Mutations in a nanobody modelled against an AraC/XylS-type domain

An arginine stood out at the binding site, projecting from a helix among largely nonpolar neighbours and offering both a charged tip and a long hydrocarbon stem. It belonged to the target, an HTH araC/xylS-type domain-containing protein from Oxalobacteraceae. The structures, and every effect on binding described here, were computed predictions rather than measurements.

Target sequence: MYHQRQGGQRQFSSQLLAVSGEGDLVARLVQWLRPRVHEVIDVDRMADAVAVSSRSLDRRLRLDVGLSLAQLLVRLRMETACSLLETGSHSIKQVACNAGFGTKYNLRRSFAKHMGVLPTEYRERFD

Starting nanobody (VHH) sequence: EVQLVESGGGLVQAGGSLRLSCVASGITSGLNTMAWYRQPPGNERDWVATIIGPFTKYADSVKGRFTVSRDNAKNTLYLQMNSLEPEDTATYYCWDLFRGIWGQGTLVTVSS

Co-folded model of the target and the binder:
Amino acid sequence: MYHQRQGGQRQFSSQLLAVSGEGDLVARLVQWLRPRVHEVIDVDRMADAVAVSSRSLDRRLRLDVGLSLAQLLVRLRMETACSLLETGSHSIKQVACNAGFGTKYNLRRSFAKHMGVLPTEYRERFD
Amino acid sequence: EVQLVESGGGLVQAGGSLRLSCVASGITSGLNTMAWYRQPPGNERDWVATIIGPFTKYADSVKGRFTVSRDNAKNTLYLQMNSLEPEDTATYYCWDLFRGIWGQGTLVTVSS
Repeated sequence: MYHQRQGGQRQFSSQLLAVSGEGDLVARLVQWLRPRVHEVIDVDRMADAVAVSSRSLDRRLRLDVGLSLAQLLVRLRMETACSLLETGSHSIKQVACNAGFGTKYNLRRSFAKHMGVLPTEYRERFD
Repeated sequence: EVQLVESGGGLVQAGGSLRLSCVASGITSGLNTMAWYRQPPGNERDWVATIIGPFTKYADSVKGRFTVSRDNAKNTLYLQMNSLEPEDTATYYCWDLFRGIWGQGTLVTVSS
């Protein structure tokens, strides 16, 4: 995609208006993480993926979106779990595995802590 | 193509409230990884709040006064701003963290 577009189309504007002047570091990290949330991921893998040090990445993430690297990963895993629950095609155990929680116990604990509902209750809202 | 449009800005007295909206067009999957930023006049952008899936996080300067919410049926992100202070004067932007796109901004002016 090589188009330069004017007006209303913020994809082009984001590239020209990068908040830090370092490009979309956070967007690159999120784009790399989203398809990989089911994997074992440590901070070194994240830093390597976007070609910065782990310390620099954590500092930029805290400044730009207010989250640690661990917080970002858990939240993206929760987002993936919600998406899978909304489709209705996966068991709770499969959702937990595919979203990177490992077990349905860990998934339930995260939902209870942060949403106050069980994954099954969440899914029922989309039947 | 995905576009974000903010609205709801305006002039308000200190202590007042406003609700900003960010409407997305060109998407079908909702606004799951979003943030609010603001740019005070003559200053750099400041992070305000982040929402990823069910989770929210707020800058210390707005914690307890601002609330982010989302209505995926309307593809709309909200920022409820209460107890506004002159230091909250800024252009407010929504940002799609995954797609790397920003809205055009909406100006909020808080008079003392």

Residues were numbered sequentially along each chain, not by an antibody convention. Initially, the nanobody's CDR2 lay against that arginine, R75, its framework met the target's D64 to G66, and its CDR3 reached the helix bearing V30, Q31 and R34. Each trial mutated the working design, meaning the best nanobody so far.

1. The T56->V variant, altered in CDR2, was predicted to bind tighter than the starting design. The threonine had only grazed the target's R75, and the valine made no persistent contact. The pose shifted and the binder's K57 came to rest against the target's G66, so the benefit was probably indirect. The mutation was carried forward.

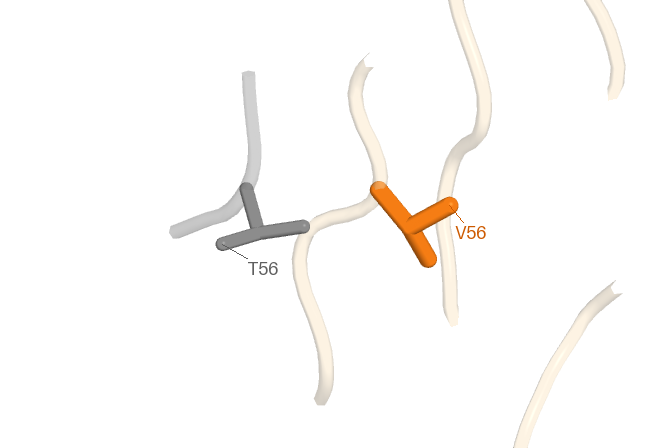
T56->V, with the old side chain gray and the new one orange; target residues, blue in these close-ups, were too distant to draw. Dashes in these pictures mark polar contacts in a single prediction; the description keeps to bonds found in a majority of the models.

2. In our computational screen, F55->V in CDR2 was predicted to weaken binding greatly. The phenylalanine had lain against the target's R75, M78, H114 and M115, whereas the variant could not be placed reliably. Valine, short and branched close to the backbone, may have been unable to reach this surface.

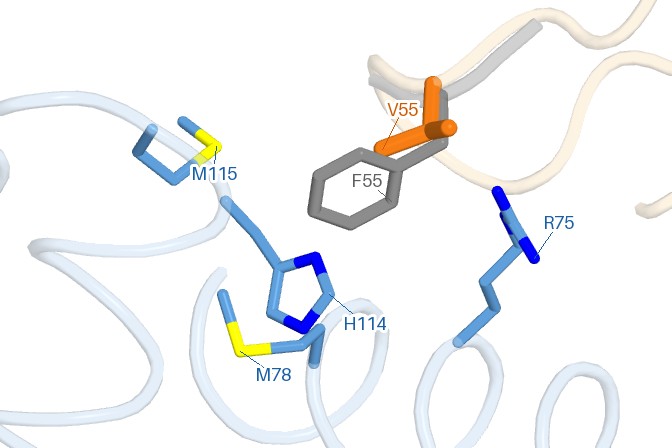
F55->V overlaid on the earlier pose, with target R75, M78, H114 and M115.

3. With F55->L in CDR2 and L97->M in CDR3, predicted affinity fell far below that of the working design. F55 had covered the target patch around M78, and L97 had touched the target's V26 and V65. Both replacements were hydrophobic, yet no dependable complex emerged, and neither could be blamed individually.

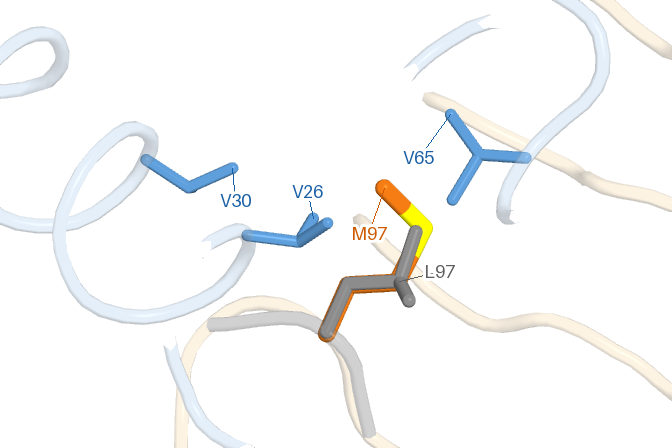
L97->M overlaid on the earlier pose, with target V26, V30 and V65.

4. After L97->Y, the binder was expected to hold the target far more loosely. The leucine had nestled against the target's V26 and V65, while the variant had no convincing pose. A rigid ring with a polar hydroxyl probably fitted poorly among these valines.

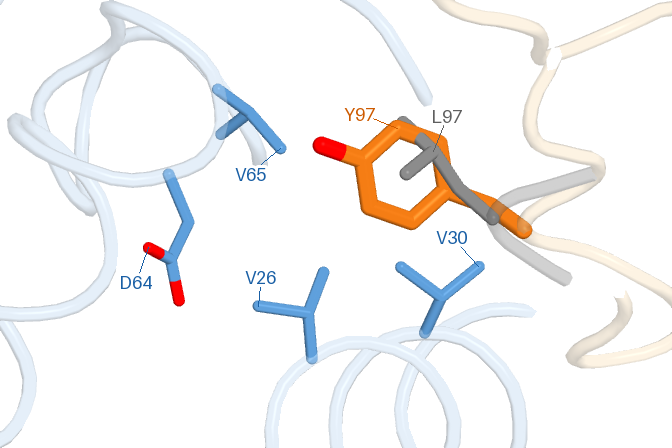
L97->Y overlaid on the earlier pose, with target V26, V30, D64 and V65.

5. Following A59->Y in CDR2, the modelled binding was weaker. Neither side chain touched the target consistently. The pose moved, bringing the binder's W95 onto the target's V26 and parting the binder's K57 from its packing against G66, but these changes did not clearly explain the loss.

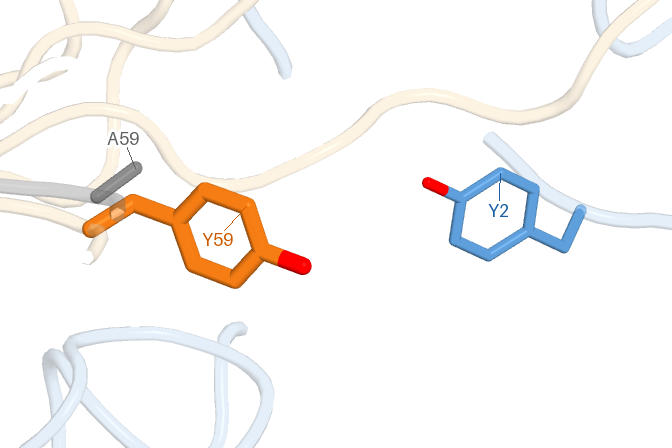
A59->Y, with target Y2.

6. The variant combining G53->Q and A59->G, both in CDR2, was predicted to bind far more weakly than the working design. G53 had merely brushed the target's E79, and A59 had made no lasting contact. No reliable pose was found. Removing one glycine and adding another might have altered the loop's shape, though the two effects could not be separated.

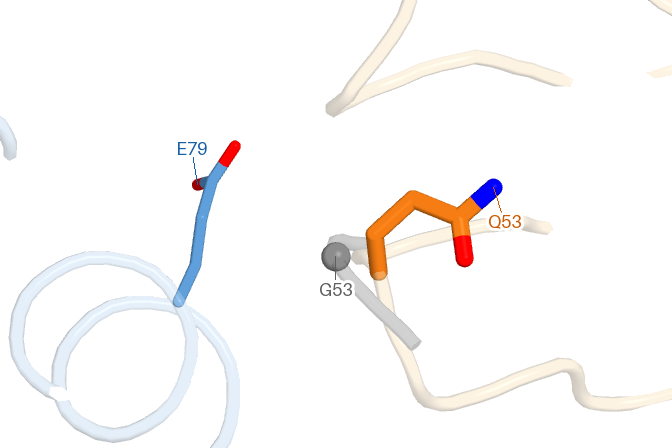
G53->Q overlaid on the earlier pose, with target E79.

7. The computation indicated that T33->Y in CDR1 would sharply weaken binding. The threonine had sat at the edge of contact with the target's R34, L76 and E79, and the tyrosine variant's placement was uncertain. The gap between these residues may have been too narrow for a ring.

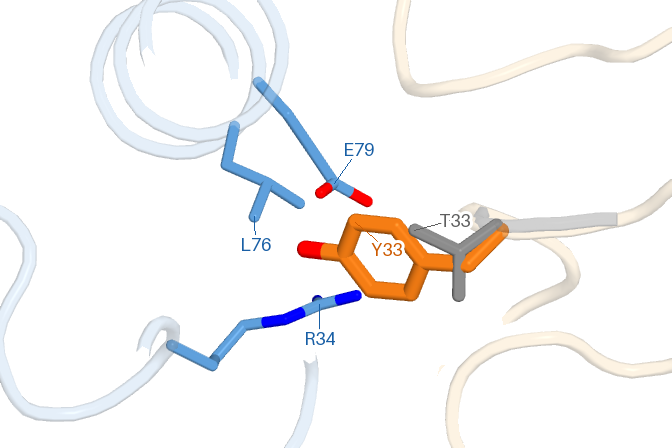
T33->Y overlaid on the earlier pose, with target R34, L76 and E79.

8. For P54->D in CDR2, predicted affinity was greatly diminished. The proline had rested on the target's C82 and M115; the variant yielded no trustworthy complex. Aspartate would have set a charge against a nonpolar surface and removed proline's restraint on the loop, and either could account for the result.

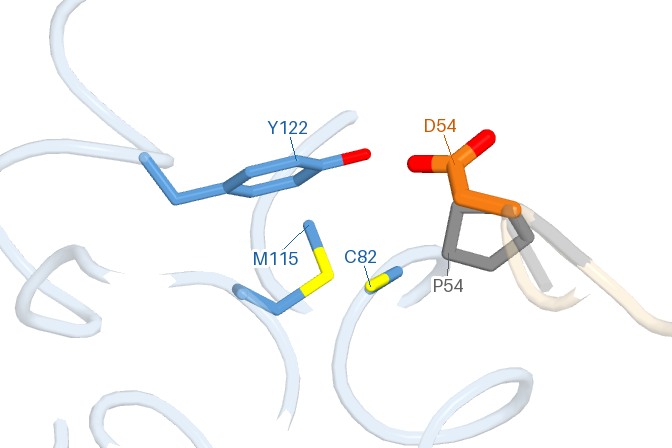
P54->D overlaid on the earlier pose, with target C82, M115 and Y122.

9. After L97->N, the binder's predicted hold was much looser than that of the working design, and no pose could be assigned with confidence. Asparagine is close to leucine in size, but the target's V26 and V65 side chains offered its amide no hydrogen-bonding partner. Polarity was therefore the likelier problem.

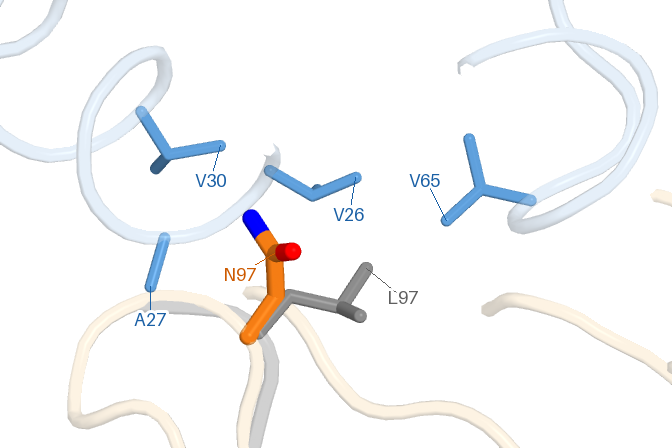
L97->N overlaid on the earlier pose, with target V26, A27, V30 and V65.

10. Following K57->N in CDR2 and L97->I in CDR3, the binder was predicted to bind more strongly. The lysine had hydrogen-bonded to the backbone of the target's G66. The asparagine retained that bond and the packing on L67, and added bonds to the V65 backbone and to R75, beside which a neutral amide plausibly sat better than a positive charge. The isoleucine touched the target's V30 instead of V26 and V65.
As the pose shifted, the binder's T33 bonded to the target's E79 and its W95 met V26, while its F55 left M115. Both mutations were carried forward, their separate contributions unknown.

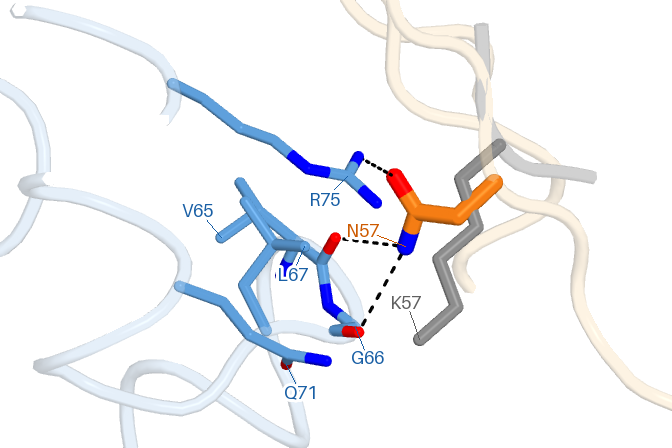
K57->N, with target V65, G66, L67, Q71 and R75.

11. The F98->L variant, altered in CDR3, and the working design were predicted to bind about equally. Leucine preserved the packing on the target's V30, Q31 and R34 and the main-chain hydrogen bond to Q31, suggesting that aromaticity was dispensable. In a shifted pose, the binder's N32 replaced T33 in bonding to the target's E79, and its W102 reached V19. The working design kept F98.

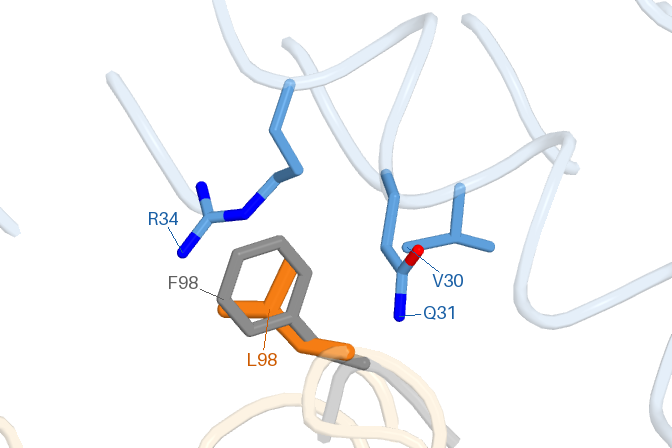
F98->L, with target V30, Q31 and R34.

12. In the screen, I52->F in CDR2 was predicted to weaken binding substantially. The isoleucine had fitted against the target's R75 and L76, but the variant had no credible pose. This space apparently suited a compact aliphatic group better than a broad ring.

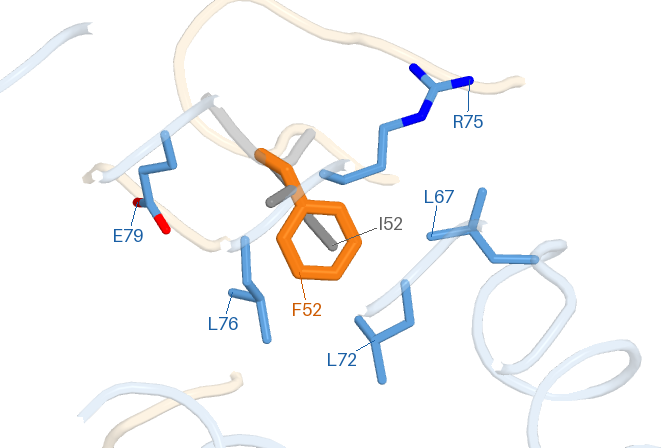
I52->F, with target L67, L72, R75, L76 and E79.

13. With N32->Y in CDR1 and I97->F in CDR3, computed affinity dropped steeply. The tyrosine added the target's R34 to the existing E79 contact. The phenylalanine spread from the target's V30 to V26, A27 and V65, and its backbone bonded to Q31. The pose shifted toward additional contacts with E79, but hydrogen bonds from the binder's T33 to the target's R34 and from its T50 to the V65 backbone disappeared, as did W95's packing on V26. Either ring, or both, may have displaced a better fit.

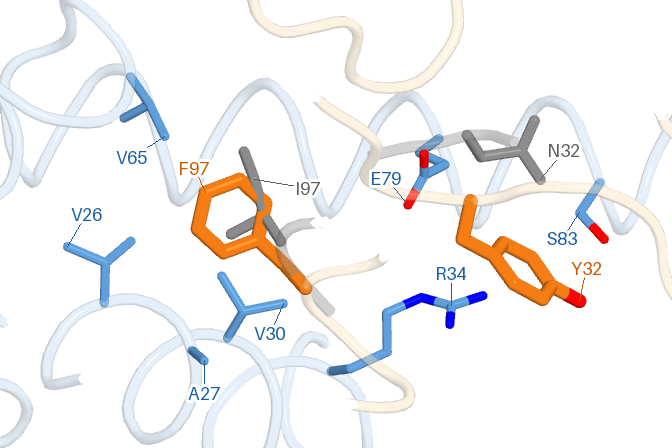
I97->F and N32->Y, with target V26, A27, V30, R34, V65, E79 and S83.

14. After N57->W, the binder was predicted to grip the target far more loosely. Tryptophan kept the bonds to the target's V65 and G66 backbone and packed more widely, while the binder's I52 reached E79. The hydrogen bond to the target's R75 was lost, but bulk beside the loop may have mattered more; the contacts left so large a decline poorly explained.

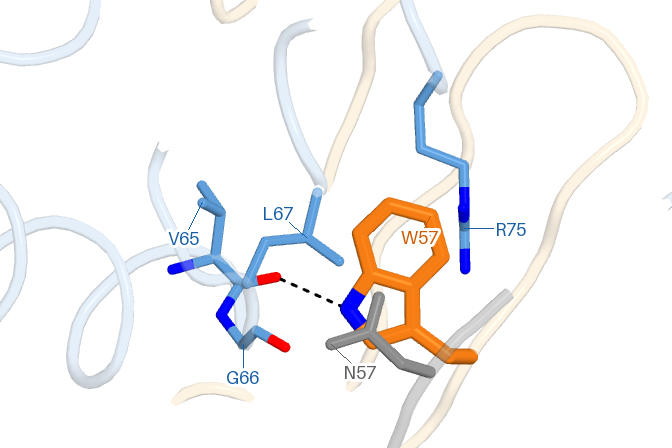
N57->W, with target V65, G66, L67 and R75.

15. Following T50->I in CDR2, binding was expected to be weaker. Isoleucine still touched the target's V65, but the threonine's hydrogen bond to that residue's backbone was gone and the pose shifted. Losing the hydroxyl probably left a backbone group without its partner.

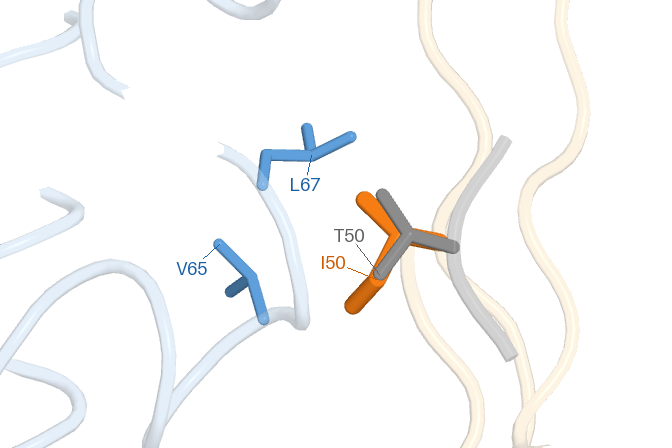
T50->I, with target V65 and L67.

16. The F55->E variant was predicted to bind much more weakly than the working design. The phenylalanine had covered the target's R75, M78 and H114, whereas the variant's position remained unresolved. Although glutamate could in principle pair with R75, this patch seemed to require nonpolar cover.

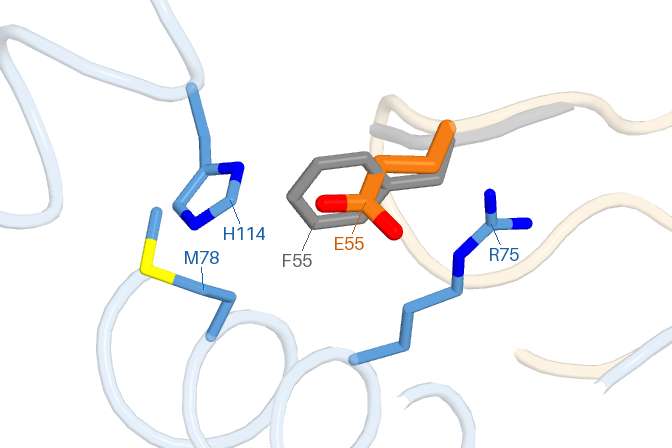
F55->E overlaid on the earlier pose, with target R75, M78 and H114.

17. In the screen, G53->F was predicted to leave binding essentially unchanged. Where glycine had hardly met the target's E79, the ring reached C82 and Y122. However, the binder's P54 lost its contact with C82, and its N32 took over T33's bond to E79. Gains and losses may have cancelled, and G53 was retained.

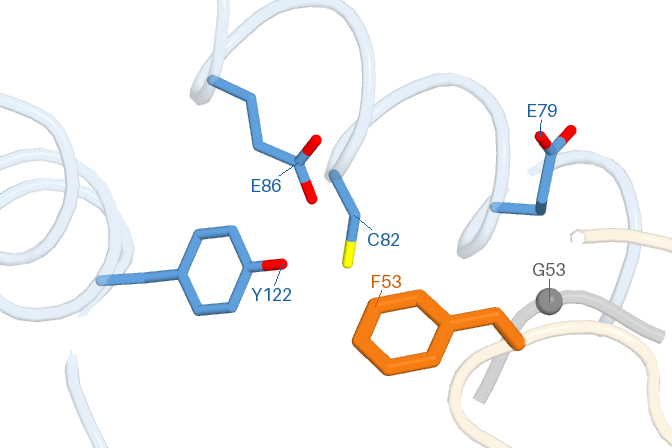
G53->F, with target E79, C82, E86 and Y122.

18. With F55->L alone, predicted affinity improved over the working design. Leucine touched the same target residues as phenylalanine, R75, M78 and H114. The pose shifted, and hydrogen bonds from the binder's T33 to E79 and from its N57 to R75 were lost, so the contacts did not explain the gain. A more flexible side chain may have fitted more closely. The mutation was kept. Its contrast with trial 3 cast suspicion on L97->M, although the residue at binder position 57 also differed.

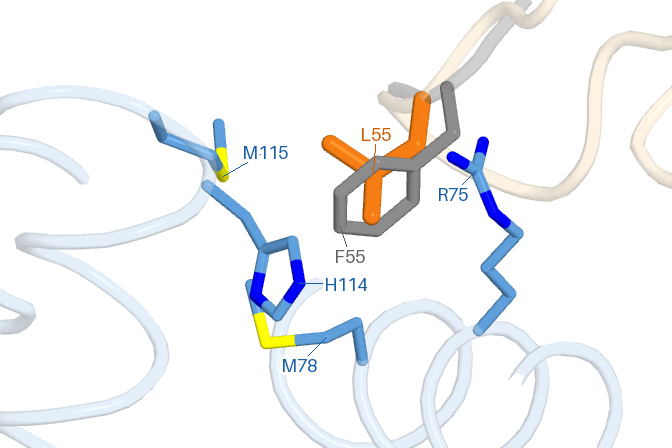
F55->L, with target R75, M78, H114 and M115.

The best design overall carried F55->L, T56->V, K57->N and L97->I. It had a confidently modelled interface and was predicted to bind far better than the starting nanobody.

Final sequence: EVQLVESGGGLVQAGGSLRLSCVASGITSGLNTMAWYRQPPGNERDWVATIIGPLVNYADSVKGRFTVSRDNAKNTLYLQMNSLEPEDTATYYCWDIFRGIWGQGTLVTVSS

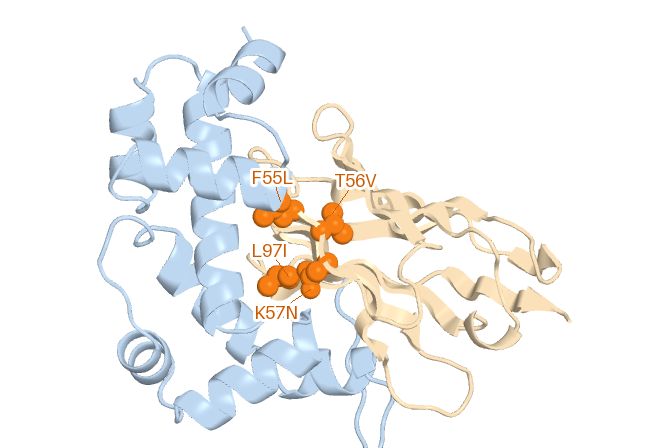
The final complex, with the target pale blue, the binder pale orange and side chains differing from the start as orange spheres.

The predictions favored moderately sized nonpolar side chains against the target's helices. On the binder, these were I52 against R75 and L76, P54 against C82 and M115, leucine at 55 over R75, M78 and H114, and an aliphatic residue such as isoleucine at 97 against V30 and V65. Position 98 accepted phenylalanine or leucine beside the target's V30, Q31 and R34. The target's exposed backbone from D64 to G66 favored hydrogen-bonding partners, supplied by the binder's Y37, T50 and N57, with W47 lying alongside. Away from direct contact, valine was preferred to threonine at binder position 56.

The predictions disfavored charge at binder positions 54 and 55, a side chain as short as valine at 55, polar groups at 97, loss of the hydroxyl at 50, and large rings at 33, 52, 57, 59 and probably 97. Throughout, they favored a close fit over simply touching more of the target.